The starting design is an antibody Fv, a VH paired with a VL, and it has no well-defined resting place on its target, an AlpA family phage regulatory protein from Pseudomonadota. Every structure and binding effect here is predicted by computer, and none is measured in a laboratory.

Target sequence: MKPQDTPEALADLPPEYVLWSASTVGAVTGLGGRTAIYNAIKNDGLPKPLRIGGRKSMWRKSDVLAWIDSRQQCLSTSPHLMKGKQP

Starting design: VH: DVQLVESGGGLVQPGGSRKLSCAASGFTFSDYNMHWVRQAPEMGLEWVAYIFPYVDLQYYGDTVKGRFTISRDNPKNTLFLQMTSLRSEDTAMYYCARALGKDGSLFGAIAYWGQGTSVTVSS VL: NIMLTQSPSSLAVSAGERVTMSCKSTQSLYLSFLNRNLLAWYQQKPGQSPKLLIYWASTRASGVPDRFTGSGSGTDFTLTINSVQPEDLAVYYCHQSSSRTTFGGGTKLEIK

Modelled complex:
């Protein structure tokens, strides 16, 4: 499924209720396909998808964007390290 | 050939509004992330706004957030920048620009630039 | 926001000389999930629009002469022009797309 087949139908929902397909997540993040997305879940803290209908994996738009925003800090930094010691 | 042609600039009074347009040709416009970047006279480049091609996703520079709106009309191959509450510090050359690749990612470089349209905010 | 600091702010050299200019960021530009340093270099000649030279820190854009070399990773990046030509008179900007999008302040290159 191409990203452009989904987004317009979801644009009217409040942002916390907008769901993104794997293809949309891959396009927005630059990860591309499913293998890179799975590796990002495993290795880079990308949120796990919601299971819809027991089979379909979808992500909350807000969760993906929050993950993107945190990339520089979230990959290497714990809150206790930032509080306890200066870089 | 990728071409981006900006229009709609000119003189405007402080507090006024202006809508810039960018006509795109030579590529599938609906596949690409698009940007507005500005350059005040004798100054560096300042990123203004970004619009994603597939989903309702826009980002703004802190200096324009809340005052400027980026939009696109994919059937007409046209990018827009609606500017409101204009200030003298908004005086600049405004460039329309296209992302390097069509993967649609937030992380792409900016590859193709128009010639710009000048906006002057003055009494 | 990530800030980019370019140095020097300007320099003047003779044609044929080697030029090195620096771009430093306040945070790492490396994104592990993309395995890229998301730093680009742009050239802006007088009276012209910017032109992409280098992306992903070290990849030359199409049509860019091989005298232009990008290097570095993390927070420290360098643009080198190995044998400067008269047509290289320009301001050079670095640009990051790792977290939102920002430009450096530029380095002005003059040819004596």
């Amino acid at each position: 499924m191409k990203p452009q087949d989904t987004p317009e139908a979801l644009a009217d929902l409040p942002p916390e209720y907008v769901l993104w397909s794997a293809s949309t997540v891959g396009a927005v993040t630059g990860l591309g396909g499913r293998t890179a997305i799975y590796n990002a879940i495993k290795n880079d803290g990308l949120p796990k998808p919601l299971r819809i209908g027991g089979r379909k994996s979808m992500w909350r738009k807000s969760d993906v964007l929050a993950w993107i925003d945190s990339r520089q800090q979230c990959l290497s930094t714990s809150p206790h390290l930032m509080k306890g010691k200066q870089p | 050939d990728v071409q981006l042609v900006e229009s709609g600039g000119g003189l405007v009074q402080p507090g006024g509004s202006r809508k810039l347009s960018c006509a795109a040709s030579g590529f599938t416009f609906s596949d690409y992330n698009m940007h507005w970047v500005r350059q005040a006279p004798e100054m560096g480049l300042e990123w203004v706004a970004y619009i994603f091609p597939y989903v309702d996703l826009q980002y703004y520079g802190d200096t324009v957030k809340g005052r400027f709106t980026i939009s696109r009309d994919n059937p007409k191959n046209t990018l827009f920048l609606q500017m409101t509450s204009l200030r003298s510090e908004d005086t600049a050359m405004y460039y329309c620009a296209r992302a390097l690749g069509k993967d649609g990612s937030l992380f792409g470089a900016i590859a193709y630039w128009g010639q710009g349209t000048s906006v002057t905010v003055s009494s | 926001n990530i800030m980019l600091t370019q140095s020097p702010s300007s320099l003047a050299v003779s044609a044929g000389e080697r030029v090195t200019m620096s771009c430093k960021s306040t945070q790492s530009l490396y994104l592990s999930f993309l395995n890229r340093n998301l730093l680009a270099w742009y050239q802006q000649k007088p009276g012209q629009s910017p032109k992409l030279l280098i992306y992903w820190a070290s990849t030359r854009a199409s049509g860019v002469p091989d005298r232009f070399t990008g290097s570095g990773s993390g927070t420290d990046f360098t643009l080198t022009i190995n044998s400067v030509q008269p047509e290289d008179l320009a301001v050079y900007y670095c640009h990051q797309s790792s977290s939102r999008t920002t430009f450096g302040g530029g380095t002005k290159l003059e040819i004596k």

Numbering runs sequentially along each chain, without an antibody numbering scheme. Each mutant is built on, and compared with, the working design, meaning the best so far.

## Mutant 1

Problem: What happens when VH p.Tyr54Asn in CDR-H2 joins VL p.Ser99Val in CDR-L3?

Solution: The result is a predicted gain, and this becomes the working design. A defined pose appears, with VL Val99 against target Gln72, while VH Asn54 makes no lasting contact. Valine may offer useful nonpolar surface to the glutamine's methylene groups, but neither change is tested alone.

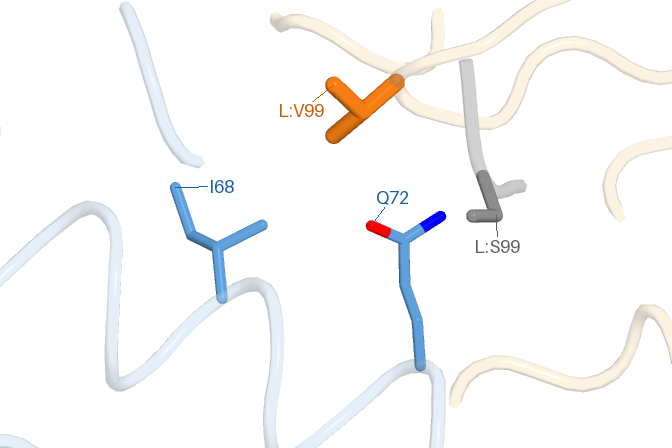
VL p.Ser99Val near target Ile68 and Gln72, with the old binder laid onto the new pose, the old side chain gray, the new one orange and target residues blue. Each close-up shows one of several predicted models, with close polar atoms joined by dashes; the description keeps to bonds found in a majority of the models.

## Mutant 2

Problem: Does VH p.Tyr59Asn in CDR-H2 make a difference?

Solution: Predicted binding is essentially unchanged, so the working design stays. Tyrosine only grazes target Leu65, and asparagine has no steady partner. The pose shifts, and VL Ser98 and Val99 lose touch with target Gln72, at no evident net cost.

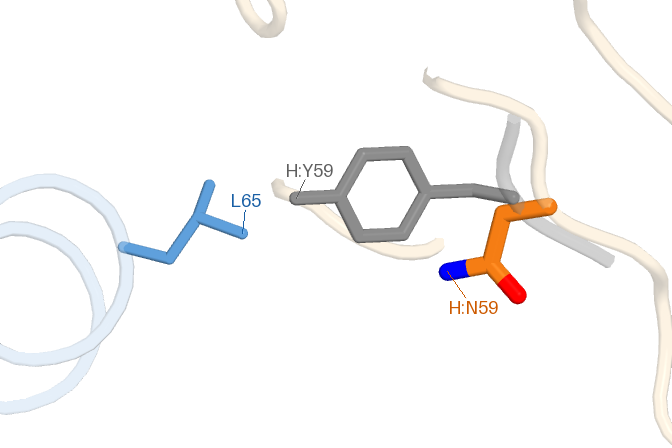
VH p.Tyr59Asn beside target Leu65.

## Mutant 3

Problem: How does VH p.Leu106Val in CDR-H3 fare with VL p.Ser98Asn in CDR-L3?

Solution: The prediction is a draw, and the pair is set aside. VH Val106 keeps the main-chain hydrogen bond with target Val28 and still meets Ile68, but the shorter side chain no longer rests against Val28. VL position 98 trades a hydrogen bond to target Gln72 for packing. As the pose moves, VL Phe33 leaves target Thr29.

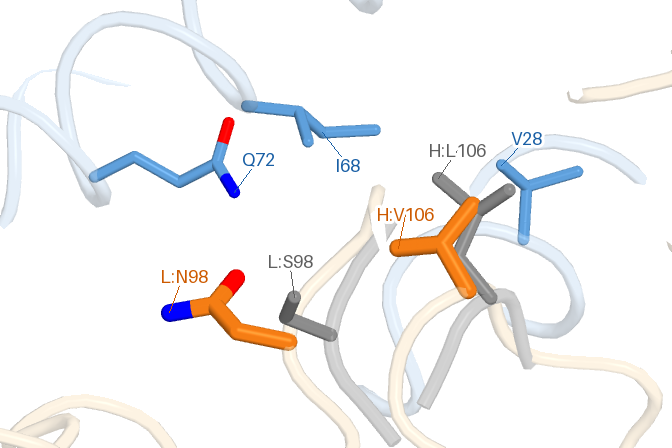
VH p.Leu106Val and VL p.Ser98Asn with target Val28, Ile68 and Gln72.

## Mutant 4

Problem: What follows from VH p.Leu57Val in CDR-H2?

Solution: A predicted loss follows. Leucine lies against target Val28 and Leu65, both hydrophobic, and with valine the complex has no reliable pose. The shorter side chain may not reach this patch.

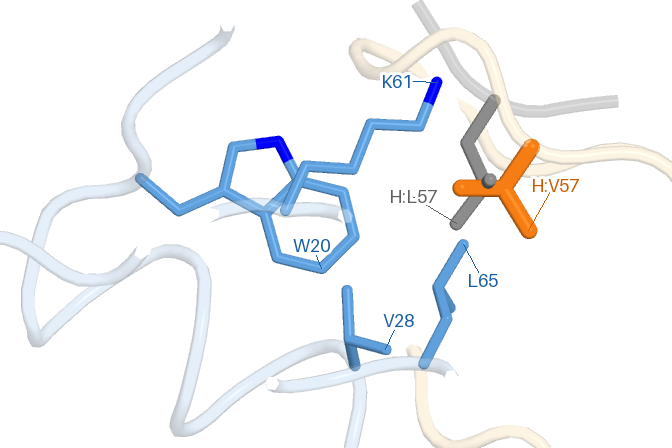
VH p.Leu57Val amid target Trp20, Val28, Lys61 and Leu65.

## Mutant 5

Problem: And VH p.Leu57Ile?

Solution: This too is a predicted loss, with the placement again uncertain. Isoleucine matches leucine's size, so reach is unlikely to be the whole explanation. Like valine, it branches next to the backbone, which may spoil the fit against target Val28 and Leu65.

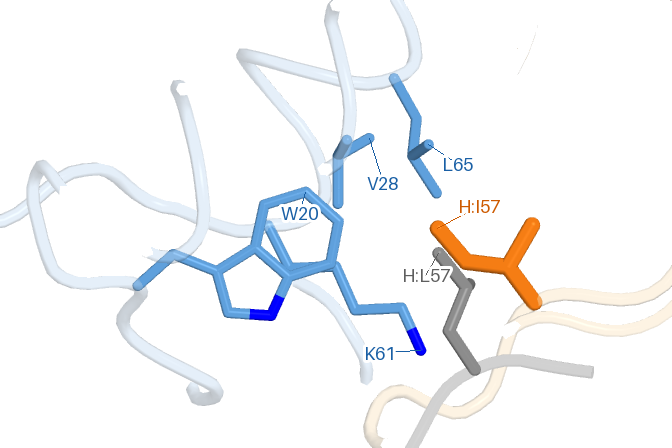
VH p.Leu57Ile amid target Trp20, Val28, Lys61 and Leu65.

## Mutant 6

Problem: What do VH p.Val55Thr in CDR-H2 and VL p.Gln27Trp in CDR-L1 do together?

Solution: They bring a predicted loss, and the pose becomes doubtful. Threonine puts a hydroxyl where valine meets target Trp20. Tryptophan adds bulk where glutamine only brushes target Gln72 and Ser76. Either could be responsible.

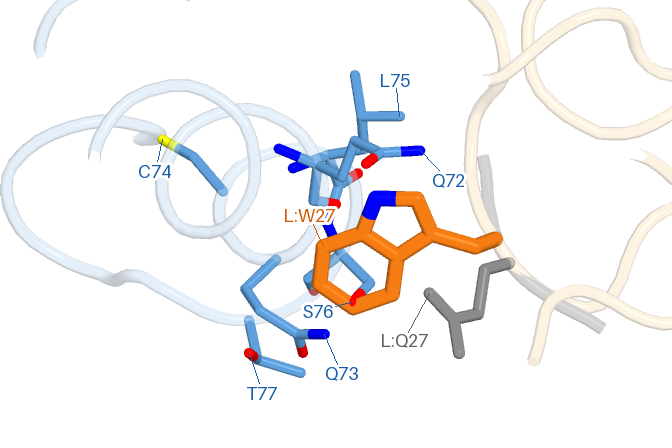
VL p.Gln27Trp near target Gln72 through Thr77, with the mutant laid onto the earlier pose.

## Mutant 7

Problem: How does VH p.Leu57Gln compare?

Solution: The predicted loss is large, and no clear pose survives. Glutamine has the length, but its polar amide is probably a poor partner for target Val28 and Leu65, which offer it no side-chain hydrogen bonds.

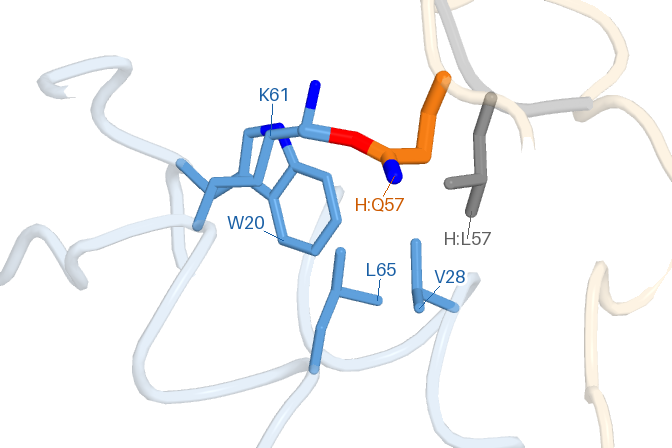
VH p.Leu57Gln amid target Trp20, Val28, Lys61 and Leu65.

## Mutant 8

Problem: What is the effect of VL p.Leu31Asn in CDR-L1?

Solution: It gives a large predicted loss and unsettles the complex. The leucine makes only glancing contact with target Arg71, too little to explain this. It may instead support the loop that holds VL Phe33.

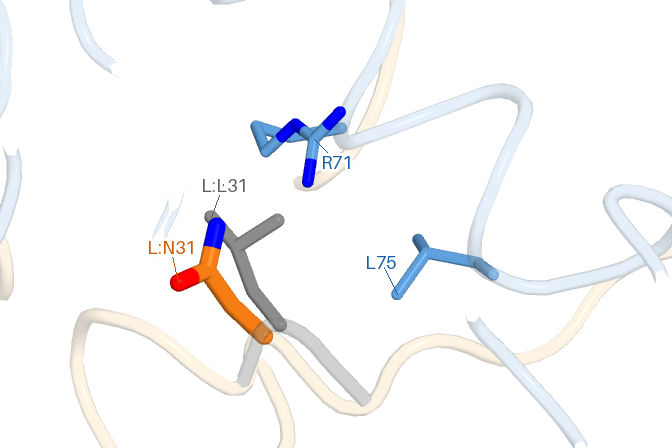
VL p.Leu31Asn near target Arg71 and Leu75, with the mutant laid onto the earlier pose.

## Mutant 9

Problem: What comes of VH p.Asp103Asn in CDR-H3 with VL p.Phe33Leu in CDR-L1?

Solution: A large predicted loss comes of it, with no dependable placement. VH Asp103 merely skims target Ala27, whereas VL Phe33 nestles among target Thr29, Leu31, Asp44, Trp67 and Arg71. Losing that broad ring is the likelier cause, though removing the aspartate's charge could also matter.

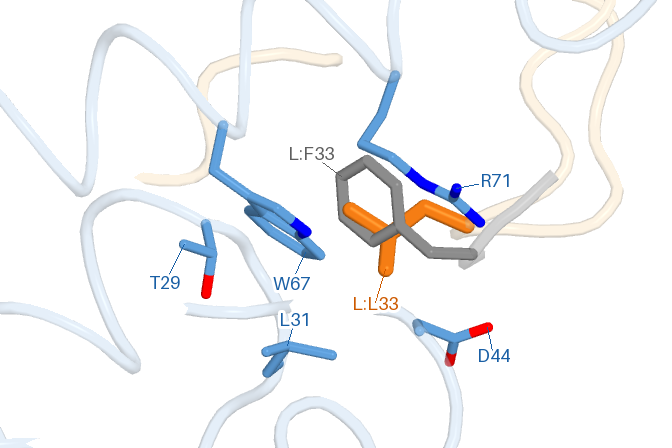
VL p.Phe33Leu among target Thr29, Leu31, Asp44, Trp67 and Arg71.

## Mutant 10

Problem: What if VH p.Leu106Val and VL p.Ser98Asn are combined with VH p.Gly108Asp in CDR-H3?

Solution: This is a large predicted gain, and all three changes enter the working design. VH Val106 retains the main-chain bond to target Val28 and the contact with Ile68. VL Asn98 gives up serine's hydrogen bond and lightly touches target Arg71 and Gln72. The pose shifts, and VL Phe33 again leaves target Thr29.

Only VH Asp108 distinguishes this from mutant 3, so it earns the credit in this background. Yet neither it nor the glycine steadily contacts the target. Replacing a flexible glycine may help set the loop's shape.

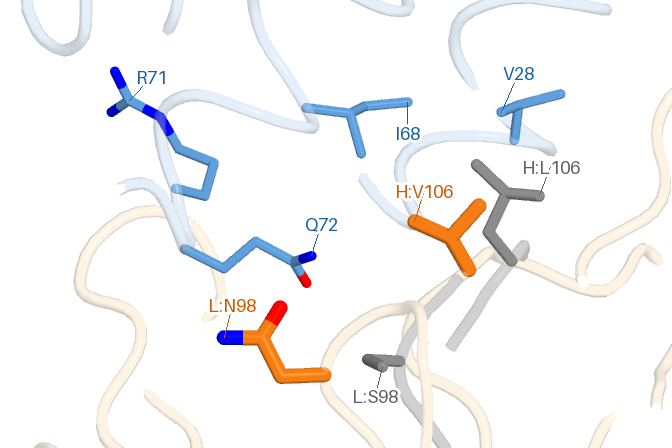
VH p.Leu106Val and VL p.Ser98Asn with target Val28, Ile68, Arg71 and Gln72.

## Mutant 11

Problem: How does the working design respond to VH p.Leu57Gly?

Solution: It suffers a large predicted loss, and its position becomes uncertain. Glycine removes the side chain that covers target Leu65 and may also loosen CDR-H2.

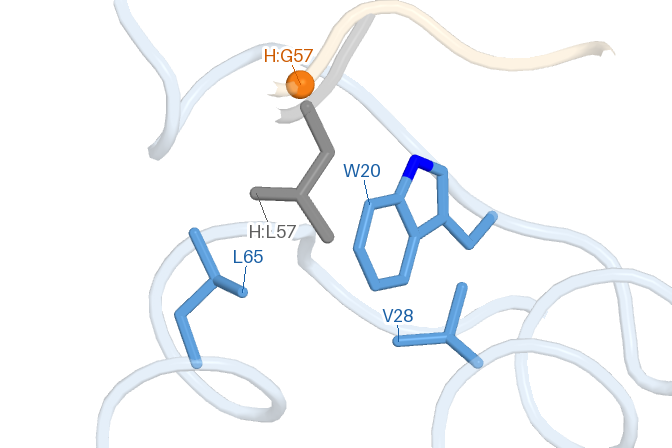
VH p.Leu57Gly near target Trp20, Val28 and Leu65, with the mutant laid onto the earlier pose.

## Mutant 12

Problem: Where do VH p.Val55Ala, VH p.Tyr59His and, in CDR-L3, VL p.Arg100Lys lead?

Solution: They lead to a large predicted loss and no settled pose. Alanine offers target Trp20 less surface than valine does, and histidine replaces a tyrosine that scarcely reaches target Leu65. Lysine keeps the positive charge but may not reproduce arginine's salt bridge with target Asp69. Their shares cannot be separated.

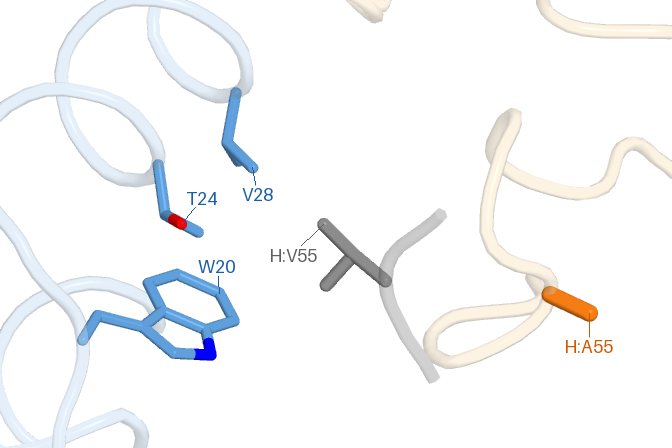
VH p.Val55Ala near target Trp20, Thr24 and Val28, with the mutant laid onto the earlier pose.

## Mutant 13

Problem: What does VL p.Ser97His in CDR-L3 do?

Solution: It delivers a predicted gain and joins the working design. Neither serine nor histidine holds a steady contact with the target, so the effect appears indirect. Elsewhere, VH Ser105 now meets target Thr29, while VL Asn98 and framework Ile2 settle against target Gln72.

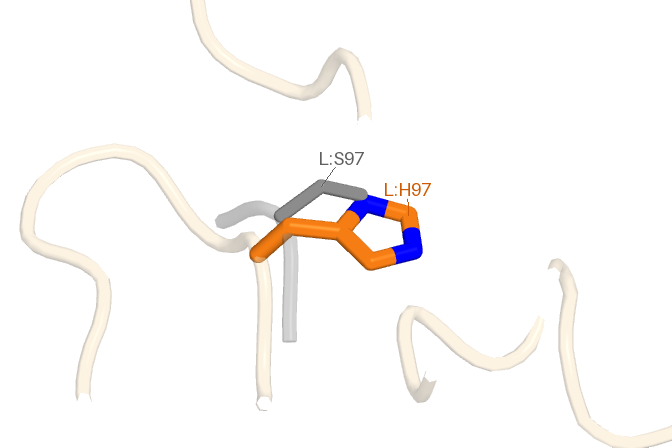
VL p.Ser97His, with no target residue close enough to draw.

## Mutant 14

Problem: How do VH p.Leu57Phe, VL p.Phe33Ile and VL p.Asn98Ser fare together?

Solution: The outcome is a large predicted loss, with no trustworthy pose. Phenylalanine may crowd target Leu65, and isoleucine lacks the flat ring that lies against target Leu31, Trp67 and Arg71. Serine replaces the asparagine beside target Gln72, though earlier designs hold a pose with it. No single change is isolated.

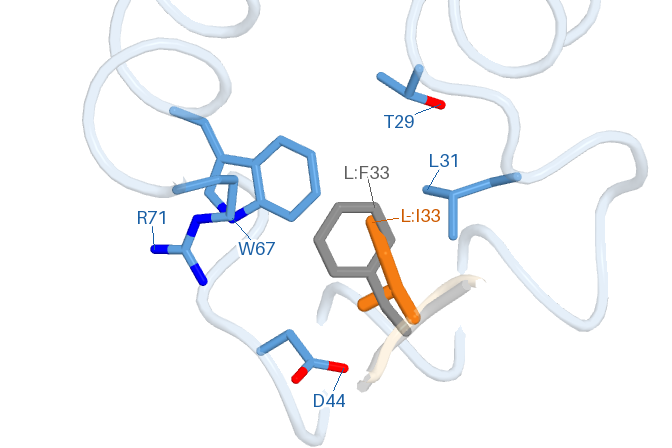
VL p.Phe33Ile among target Thr29, Leu31, Asp44, Trp67 and Arg71, with the mutant laid onto the earlier pose.

## Mutant 15

Problem: What about VH p.Asp56Ser in CDR-H2 with VL p.Asn98Leu and VL p.Val99Arg?

Solution: Together they incur a large predicted loss and leave the placement unresolved. VH Asp56 makes a backbone hydrogen bond to target Lys61, and its charge may also suit that lysine. Leucine removes an amide beside target Gln72, while arginine puts a long, charged chain where valine fits against target Ile68 and Gln72. Any of these could contribute.

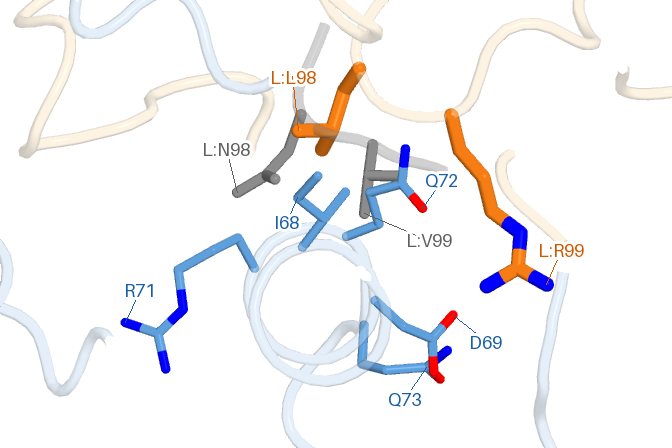
VL p.Val99Arg and VL p.Asn98Leu near target Ile68, Asp69, Arg71, Gln72 and Gln73.

## Mutant 16

Problem: What does VL p.Asn98Val do alone?

Solution: It registers a predicted loss. Valine rests against target Gln72 as asparagine does, the pose shifts, and VH Val55 picks up target Thr24. These contacts do not explain the decline, though a polar residue may suit this position better.

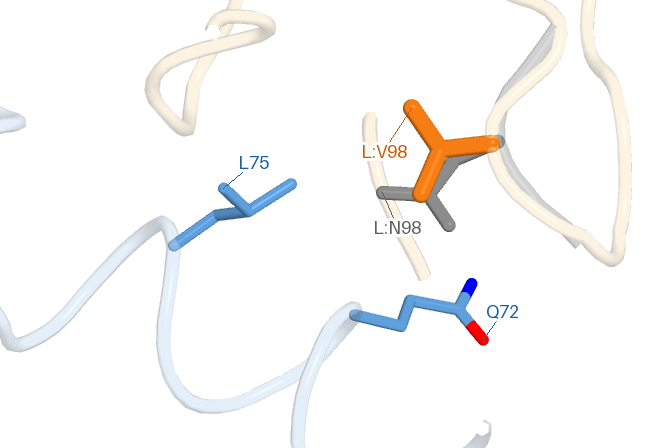
VL p.Asn98Val near target Gln72 and Leu75, with the old binder laid onto the new pose.

## What the target wants

Mutant 13 is the best design, with a confidently modelled interface and a large predicted gain over the start. It carries VH p.Tyr54Asn, p.Leu106Val and p.Gly108Asp, and VL p.Ser97His, p.Ser98Asn and p.Ser99Val.

Final design: VH: DVQLVESGGGLVQPGGSRKLSCAASGFTFSDYNMHWVRQAPEMGLEWVAYIFPNVDLQYYGDTVKGRFTISRDNPKNTLFLQMTSLRSEDTAMYYCARALGKDGSVFDAIAYWGQGTSVTVSS VL: NIMLTQSPSSLAVSAGERVTMSCKSTQSLYLSFLNRNLLAWYQQKPGQSPKLLIYWASTRASGVPDRFTGSGSGTDFTLTINSVQPEDLAVYYCHQHNVRTTFGGGTKLEIK

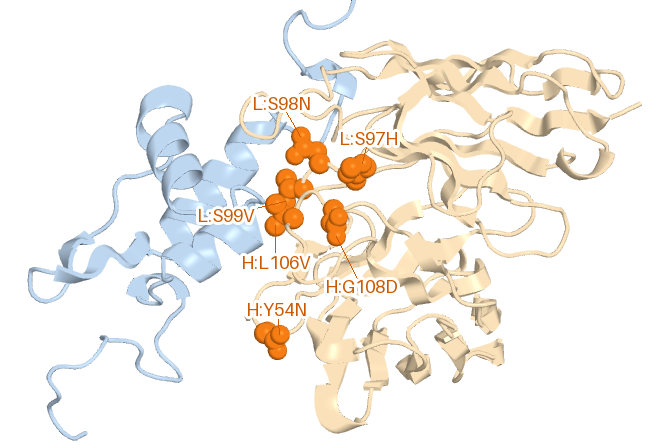
The whole final complex, with the target pale blue, the binder pale orange and side chains that differ from the start as orange spheres.

The predictions favor hydrophobic cover for the target's helices and neighboring loops. VH Phe52 and Val55 meet target Val28, with Val55 also reaching Trp20, and VH Leu57 covers target Leu65. VH Phe107 lies against target Thr29, while VH Val106 and VL Val99 share target Ile68. VL Phe33 sets its ring among target Leu31, Trp67 and Arg71.

Polar anchors complete the modelled interface: the main-chain bond from VH Val106 to target Val28, VH Asp56 at target Lys61, VL Arg100 paired with target Asp69, and hydrogen bonds from VL Gln27 and Arg100 to target Gln72. The predictions also favor VH Asp108 and VL His97, although neither steadily touches the target.

They argue against replacing VH Leu57, even with its isomer, and against asparagine at VL position 31 or valine at VL position 98. Less certainly, since the evidence comes from combined changes, they favor keeping valine at VH position 55 and an aromatic ring at VL position 33.